The target is a phasin family protein, one of a group that coats polymer storage granules in bacteria. Its binding site is a long helical surface, with nonpolar side chains interspersed among polar and charged ones.

Target sequence: MEYKDFLETMRSFYKMGFGVSKTSLDLMKVAADSYVSLYEVYLRQVVPSEVFDSVKKSVEMYSESQAKVFENFRKLLDQLEKQQDEIFKRMIELTEKAQKKEKQ

The starting design is an 83-residue minibinder: MNFKDSFTYMFKFMQDLEDFLMRDLKFKEKLVRDYKESHDDDDGEELLKVIEKIRKELDAASAELKENKKNFKAFYKFFLEFL

This is the structural model for those sequences.
Amino acid sequence: MEYKDFLETMRSFYKMGFGVSKTSLDLMKVAADSYVSLYEVYLRQVVPSEVFDSVKKSVEMYSESQAKVFENFRKLLDQLEKQQDEIFKRMIELTEKAQKKEKQ
Amino acid sequence: MNFKDSFTYMFKFMQDLEDFLMRDLKFKEKLVRDYKESHDDDDGEELLKVIEKIRKELDAASAELKENKKNFKAFYKFFLEFL
Repeated sequence: MEYKDFLETMRSFYKMGFGVSKTSLDLMKVAADSYVSLYEVYLRQVVPSEVFDSVKKSVEMYSESQAKVFENFRKLLDQLEKQQDEIFKRMIELTEKAQKKEKQ
Repeated sequence: MNFKDSFTYMFKFMQDLEDFLMRDLKFKEKLVRDYKESHDDDDGEELLKVIEKIRKELDAASAELKENKKNFKAFYKFFLEFL
């Protein structure tokens, strides 16, 4: 196995790890959004109309805050993956330059 | 550590969670449709839009899970050729 092939295999492995992590996060967000929607369905059935608009606004603010947390974590995973990709691309490029110089 | 078993367990966990979330959304959709049949207001349609938005998020995550499984099978098959 050439060093370049080893590096490409390792790149595939960590990208798979980031993919699984992002999907886990996306499923957790679906679960969180579904849980919040349960409150909205329940509250529409039991809350007096006089306070419904206030309760609805509070649920919406909670939902927005929650969405920002998931979005920030997903952005962090994207940034870490891009940084890892850049490191491996550079290592592959340096390996290819070293091989060309030795043949020359 | 057996990394194949670890990924298999994670995929099983995510598949089980996806299956649960799909059933949960179907149940909530039924509750909202029952609400609409017994109430003459616009709240039922608003709730259906929320449920539909969440279902689209689940569909996207499901597609990601399928791609992750396919990528793992391809990687592991390739990895075995180098052992």

All structures and binding effects described here are computed, not measured. Each mutant makes substitutions in the baseline, the best binder so far, and they carry forward only if that mutant becomes the new baseline.

What do D43->F and F82->M do together? Binder D43 forms a salt bridge with target R44, while F82 rests against target M1.

Result: Predicted binding is about the same. F43 lies against target E40, V41 and R44, and M82 reaches target M1 and T9. The added packing may offset the lost salt bridge.

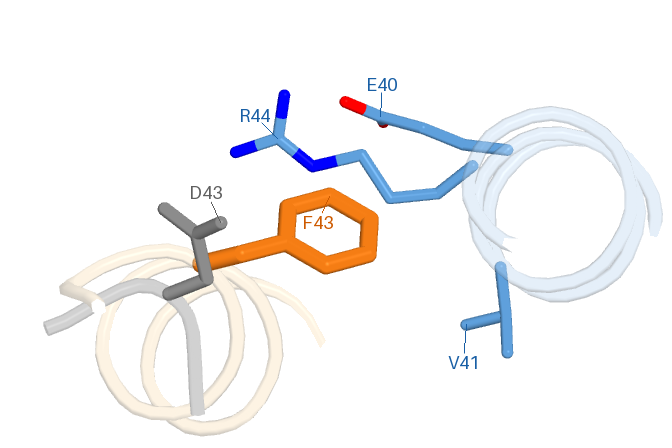
D43->F beside target E40, V41 and R44, with the old side chain gray, the new one orange and target residues blue. Each close-up shows one of several predicted models, with close polar atoms joined by dashes; some don't hold up in repeat predictions, and the text doesn't count them.

How about L47->H with E64->D? L47 contacts target E40 and V41. E64 hydrogen-bonds to target T23 and pairs with target R74, close to the target's like-charged D26.

Result: The mutant underperforms in silico. It cannot be placed reliably on the target, so its contacts are unknown, and neither substitution can be singled out.

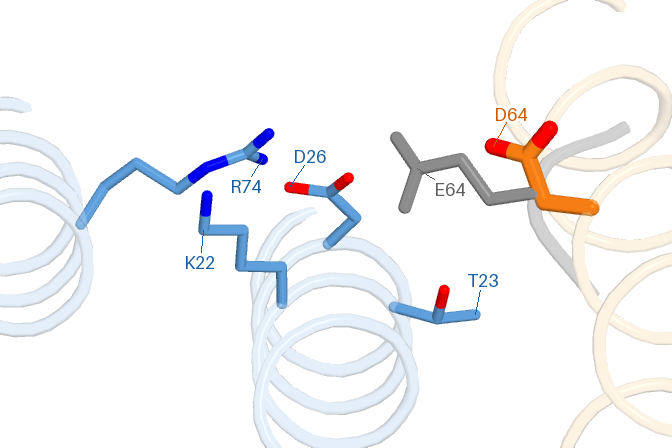
E64->D with target K22, T23, D26 and R74.

What follows from F78->K and F79->Y? F78 leans on target T9, whereas F79 has no consistent partner on the target.

Result: The modelled interaction gets stronger, and both substitutions join the baseline. K78 makes no lasting contact and Y79 only grazes target T9, so the contacts do not explain the gain.

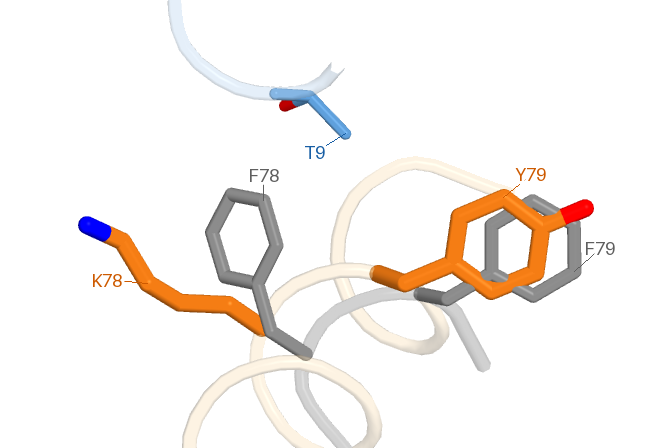
F78->K and F79->Y near target T9.

What if L58->V accompanies E64->Q? L58 sits against target V30, and E64 engages target T23 and R74.

Result: The pair is predicted to weaken binding greatly, leaving no dependable bound structure. Valine has less reach than leucine, and glutamine cannot form a salt bridge. Either change could contribute.

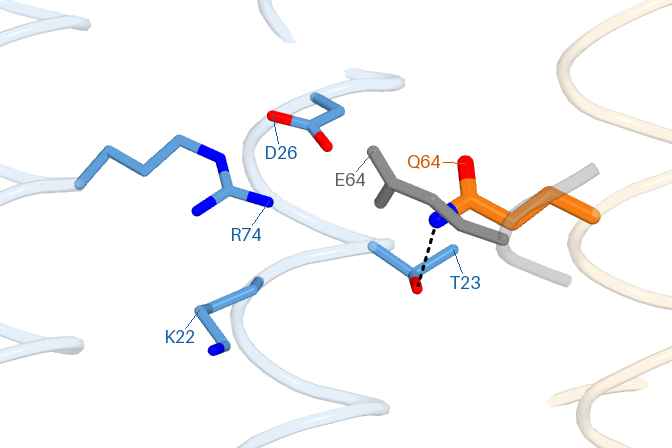
E64->Q with target K22, T23, D26 and R74.

How do L21->Q and D43->E fare? L21 nestles against target V30 and A31, while D43 pairs with target R44.

Result: This mutant underperforms by a wide margin in silico, and its placement is uncertain. Since glutamate preserves the charge at 43, the likelier cause is a polar glutamine facing a nonpolar patch, though neither substitution is tested alone.

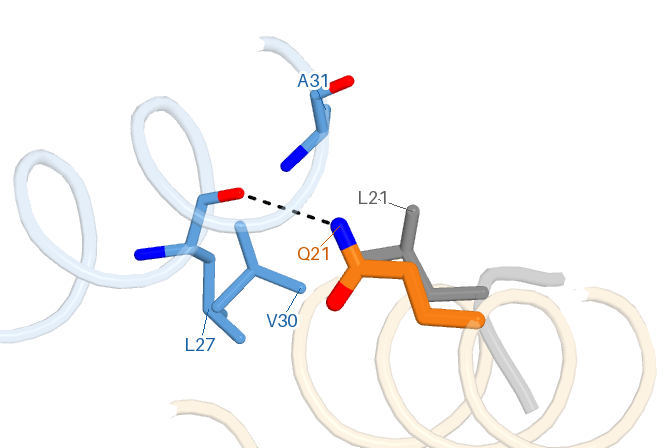
L21->Q facing target L27, V30 and A31.

What does L17->T do by itself? Binder L17 makes a hydrophobic contact with target L27.

Result: The mutant is predicted to bind more weakly. T17 keeps no regular contact with the target, probably because the shorter, more polar threonine is a poor partner for that leucine.

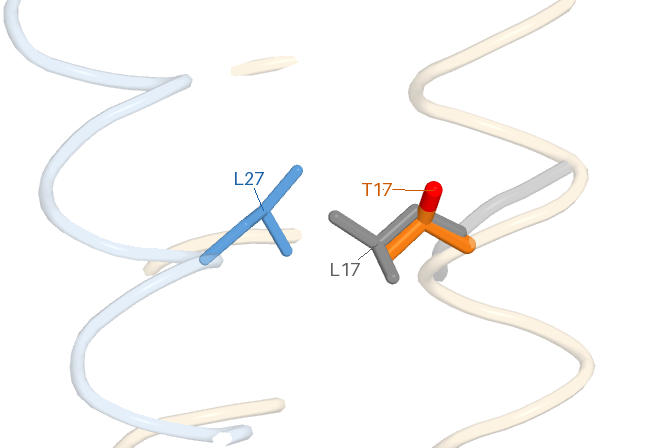
L17->T opposite target L27.

What is the effect of F75->L? The F75 ring spans target T9, S12, F13 and M16.

Result: The modelled interaction holds about level. L75 retains target S12 and F13, and binder Y79 now meets F13 too, perhaps compensating. Elsewhere, E64 loses its salt bridge to target R74, and N68 its hydrogen bond to the backbone of target G19.

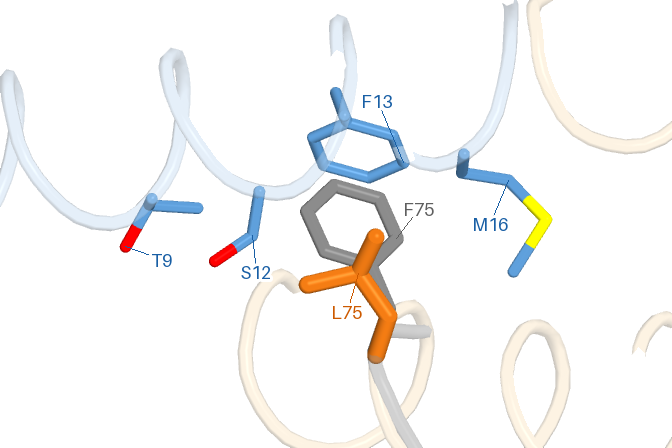
F75->L among target T9, S12, F13 and M16.

What happens when M14->L joins E64->R? M14 lies across target V20, T23, S24 and L27. E64 hydrogen-bonds to target T23 and pairs with target R74, near target D26.

Result: The mutant performs much like the baseline in silico. L14 keeps target S24 and L27. R64 still touches T23 but loses the hydrogen bond, and now pairs with D26 while sitting near the like-charged R74. Binder L65 and F82 pick up target T23 and F6, respectively. With both charges nearby, position 64 may simply swap one partner for another.

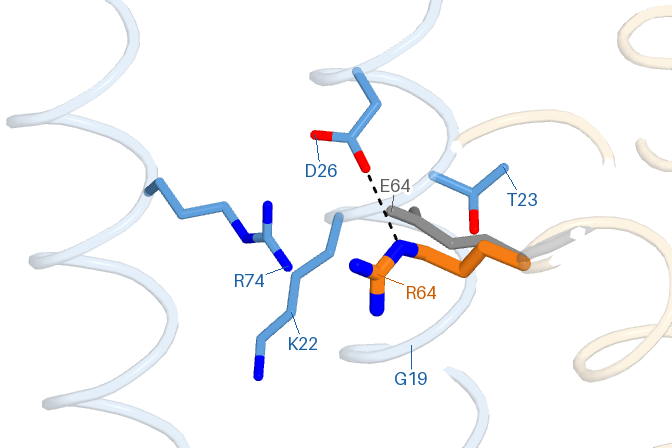
E64->R with target G19, K22, T23, D26 and R74.

How does the binder respond to Y35->D? Its Y35, on the first helix, lies against target R44 and Q45.

Result: The substitution is predicted to strengthen binding and enters the baseline. D35 touches target Q45, and binder V32 gains target V41. Binder D43 leaves target R44 for F52, near the target's like-charged D53. An acid may suit the neighborhood of R44, but D35 makes no salt bridge at this stage, so the cause is unclear.

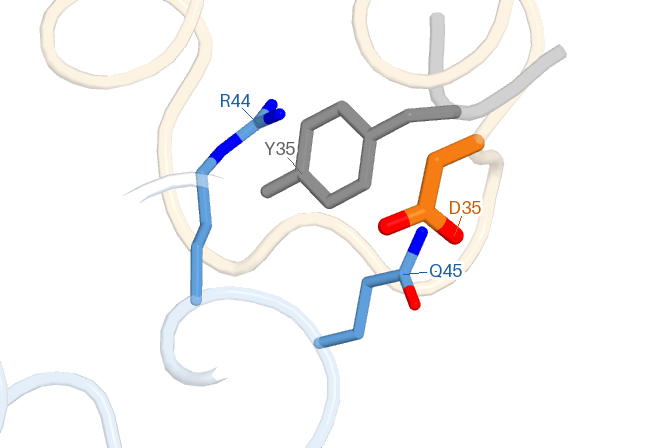
Y35->D beside target R44 and Q45.

What comes of L47->K with I54->N? L47 now contacts target E40, V41 and R44, and I54 meets target D33.

Result: The modelled interaction gets much weaker, with no trustworthy arrangement of the complex. Removing two hydrophobic side chains from the binding face of the second helix plausibly undermines its fit.

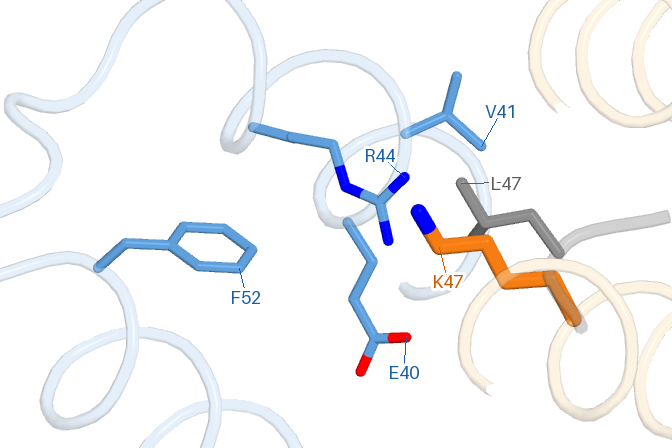
L47->K with target E40, V41, R44 and F52.

What about K28->L? K28 hydrogen-bonds to target S34 and S37 and rests against target L38.

Result: The mutant outperforms the baseline in silico and replaces it. L28 settles against target S37 and L38, and the binder repositions. Binder F7, D24 and V32 lose their respective contacts with target F13, S34 and V41. Leucine may suit the surface around L38 better because it avoids the cost of partly burying a charge.

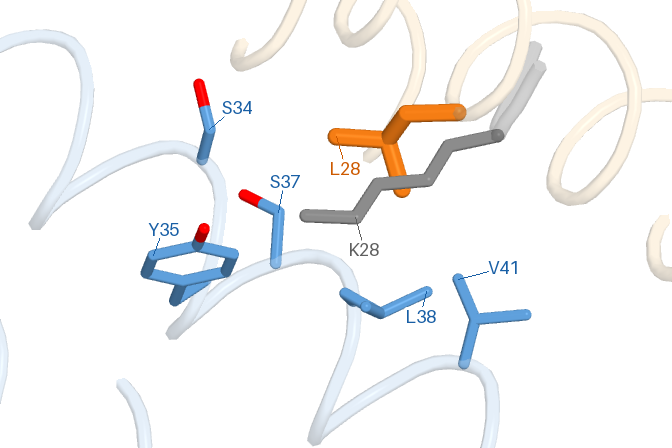
K28->L near target S34, S37, L38 and V41.

How do D43->F and L47->K combine? In this baseline, D43 forms salt bridges with target R44 and K56, and L47 touches target E40.

Result: Computed binding changes little. The binder moves, with F43 covering target E40, V41, R44, F52 and K56, and K47 pairing with target E40 and E60. These contacts may repay those lost. Lysine at 47 thus seems tolerable in some settings.

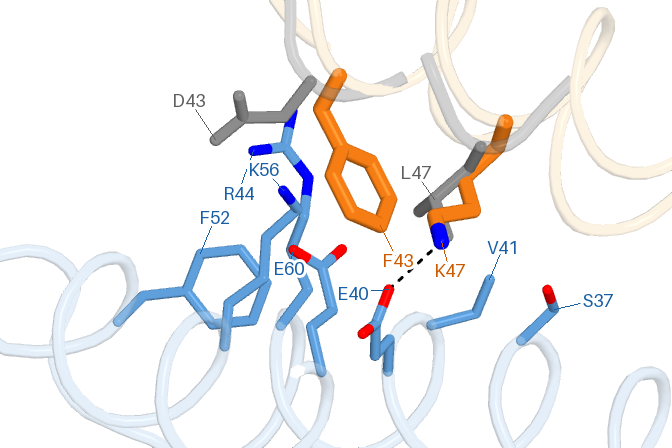
D43->F and L47->K with target E40, V41, R44, F52, K56 and E60.

What happens with N68->L? N68 fits against target G19 and V20, hydrogen-bonding to the G19 backbone and to target T23.

Result: Binding is predicted to weaken. L68 touches the same residues in a shifted complex, but its side chain cannot form hydrogen bonds. Their loss probably outweighs the packing gained elsewhere.

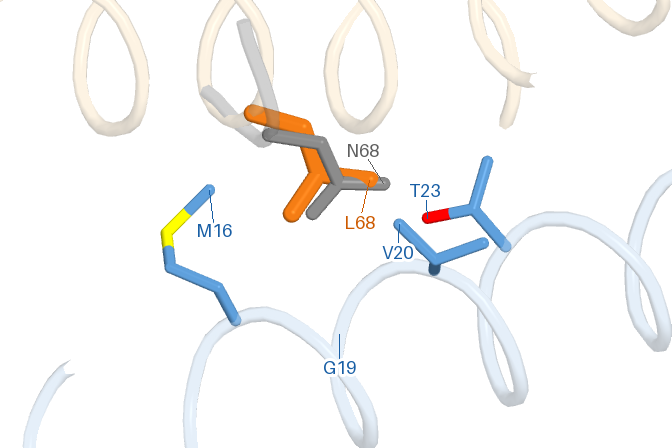
N68->L against target M16, G19, V20 and T23.

What does D43->F do alone? The starting point is again D43 paired with target R44 and K56.

Result: The mutant roughly matches the baseline in silico. As the binder adjusts, F43 meets target E40, R44, F52 and K56, and binder H39 hydrogen-bonds to R44. The new contacts appear to be an even trade for the salt bridges.

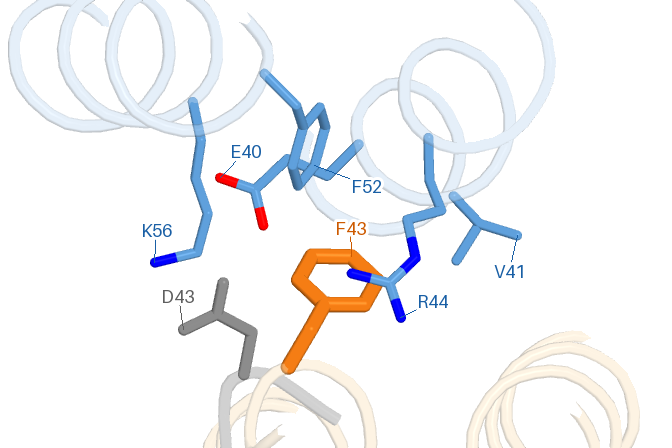
D43->F among target E40, V41, R44, F52 and K56.

Where do D43->R and E46->R lead? Both acids pair with target K56. D43 also pairs with target R44, while E46 sits near the target's like-charged E60.

Result: The modelled interaction gets weaker. In an altered orientation, R43 pairs with target D53, and R46 with target E40 and E60. However, R43 also lies close to target R44, and that repulsion, plus the lost pairings, may outweigh the new ones.

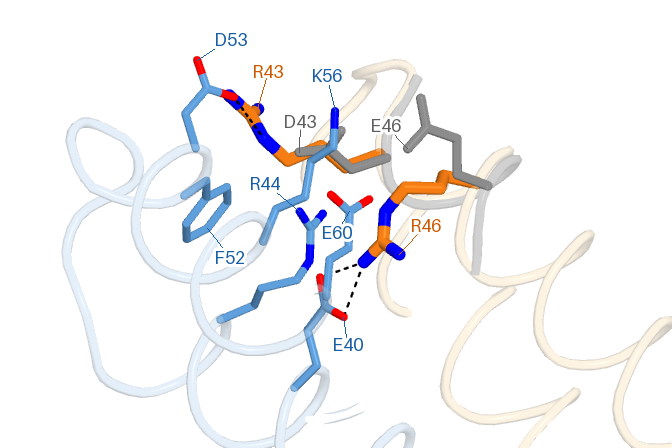
D43->R and E46->R with target E40, R44, D53, K56 and E60.

How does E18->R play out? E18, on the binder's first helix, has no persistent contact with the target.

Result: It underperforms in silico. The binder sits differently, and R18 merely brushes target L27. The contacts offer no clear explanation.

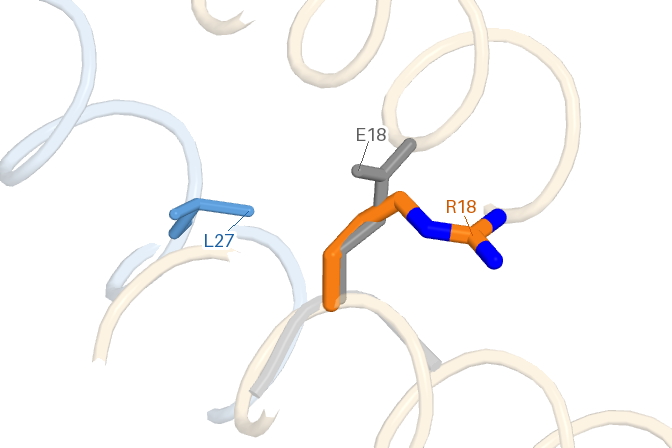
E18->R near target L27.

What does Y79->F change? Y79 makes only glancing contact with target T9.

Result: This mutant is predicted to bind more weakly. F79 still skims T9, while the binder shifts, bringing F7 onto target F13 and M14 onto target V20. The tyrosine hydroxyl seems to matter, though the contacts do not show why.

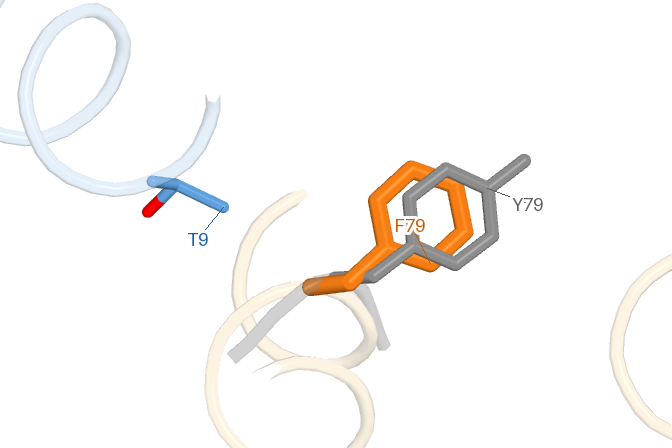
Y79->F beside target T9.

The best design overall carries K28->L, Y35->D, F78->K and F79->Y. It is predicted to bind far more tightly than the starting design, through a confidently modelled interface.

Final sequence: MNFKDSFTYMFKFMQDLEDFLMRDLKFLEKLVRDDKESHDDDDGEELLKVIEKIRKELDAASAELKENKKNFKAFYKKYLEFL

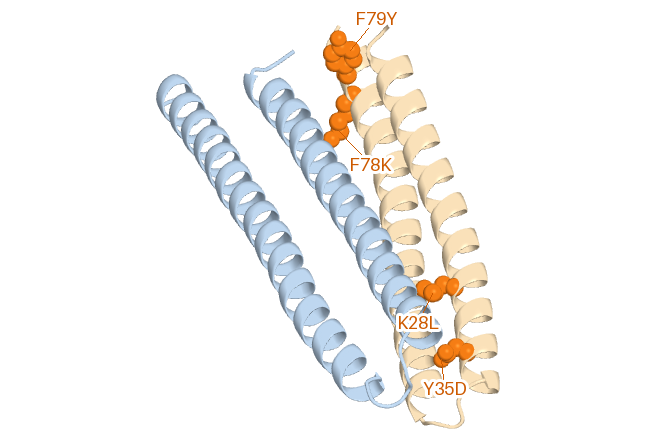
The final complex, with the target pale blue, the binder pale orange and the side chains that differ from the start as orange spheres.

What does this target want from a binder? The predictions favor a long hydrophobic face: leucines at binder positions 17, 21 and 28 against target L27, V30, A31 and L38, supported by binder I54 and L58, which are tested only in double mutants. Within that face, they favor a hydrogen-bonding asparagine at 68, opposite target G19 and T23. Acids at 35, 43 and 46 complement target R44 and K56 in the final model, although phenylalanine at 43 does about as well. Tyrosine is preferred to phenylalanine at 79.

The predictions argue against polar replacements at 17, and probably at 21 and 54. They also disfavor lysine at 28, leucine at 68, arginine at 18, and arginines at 43 and 46 together.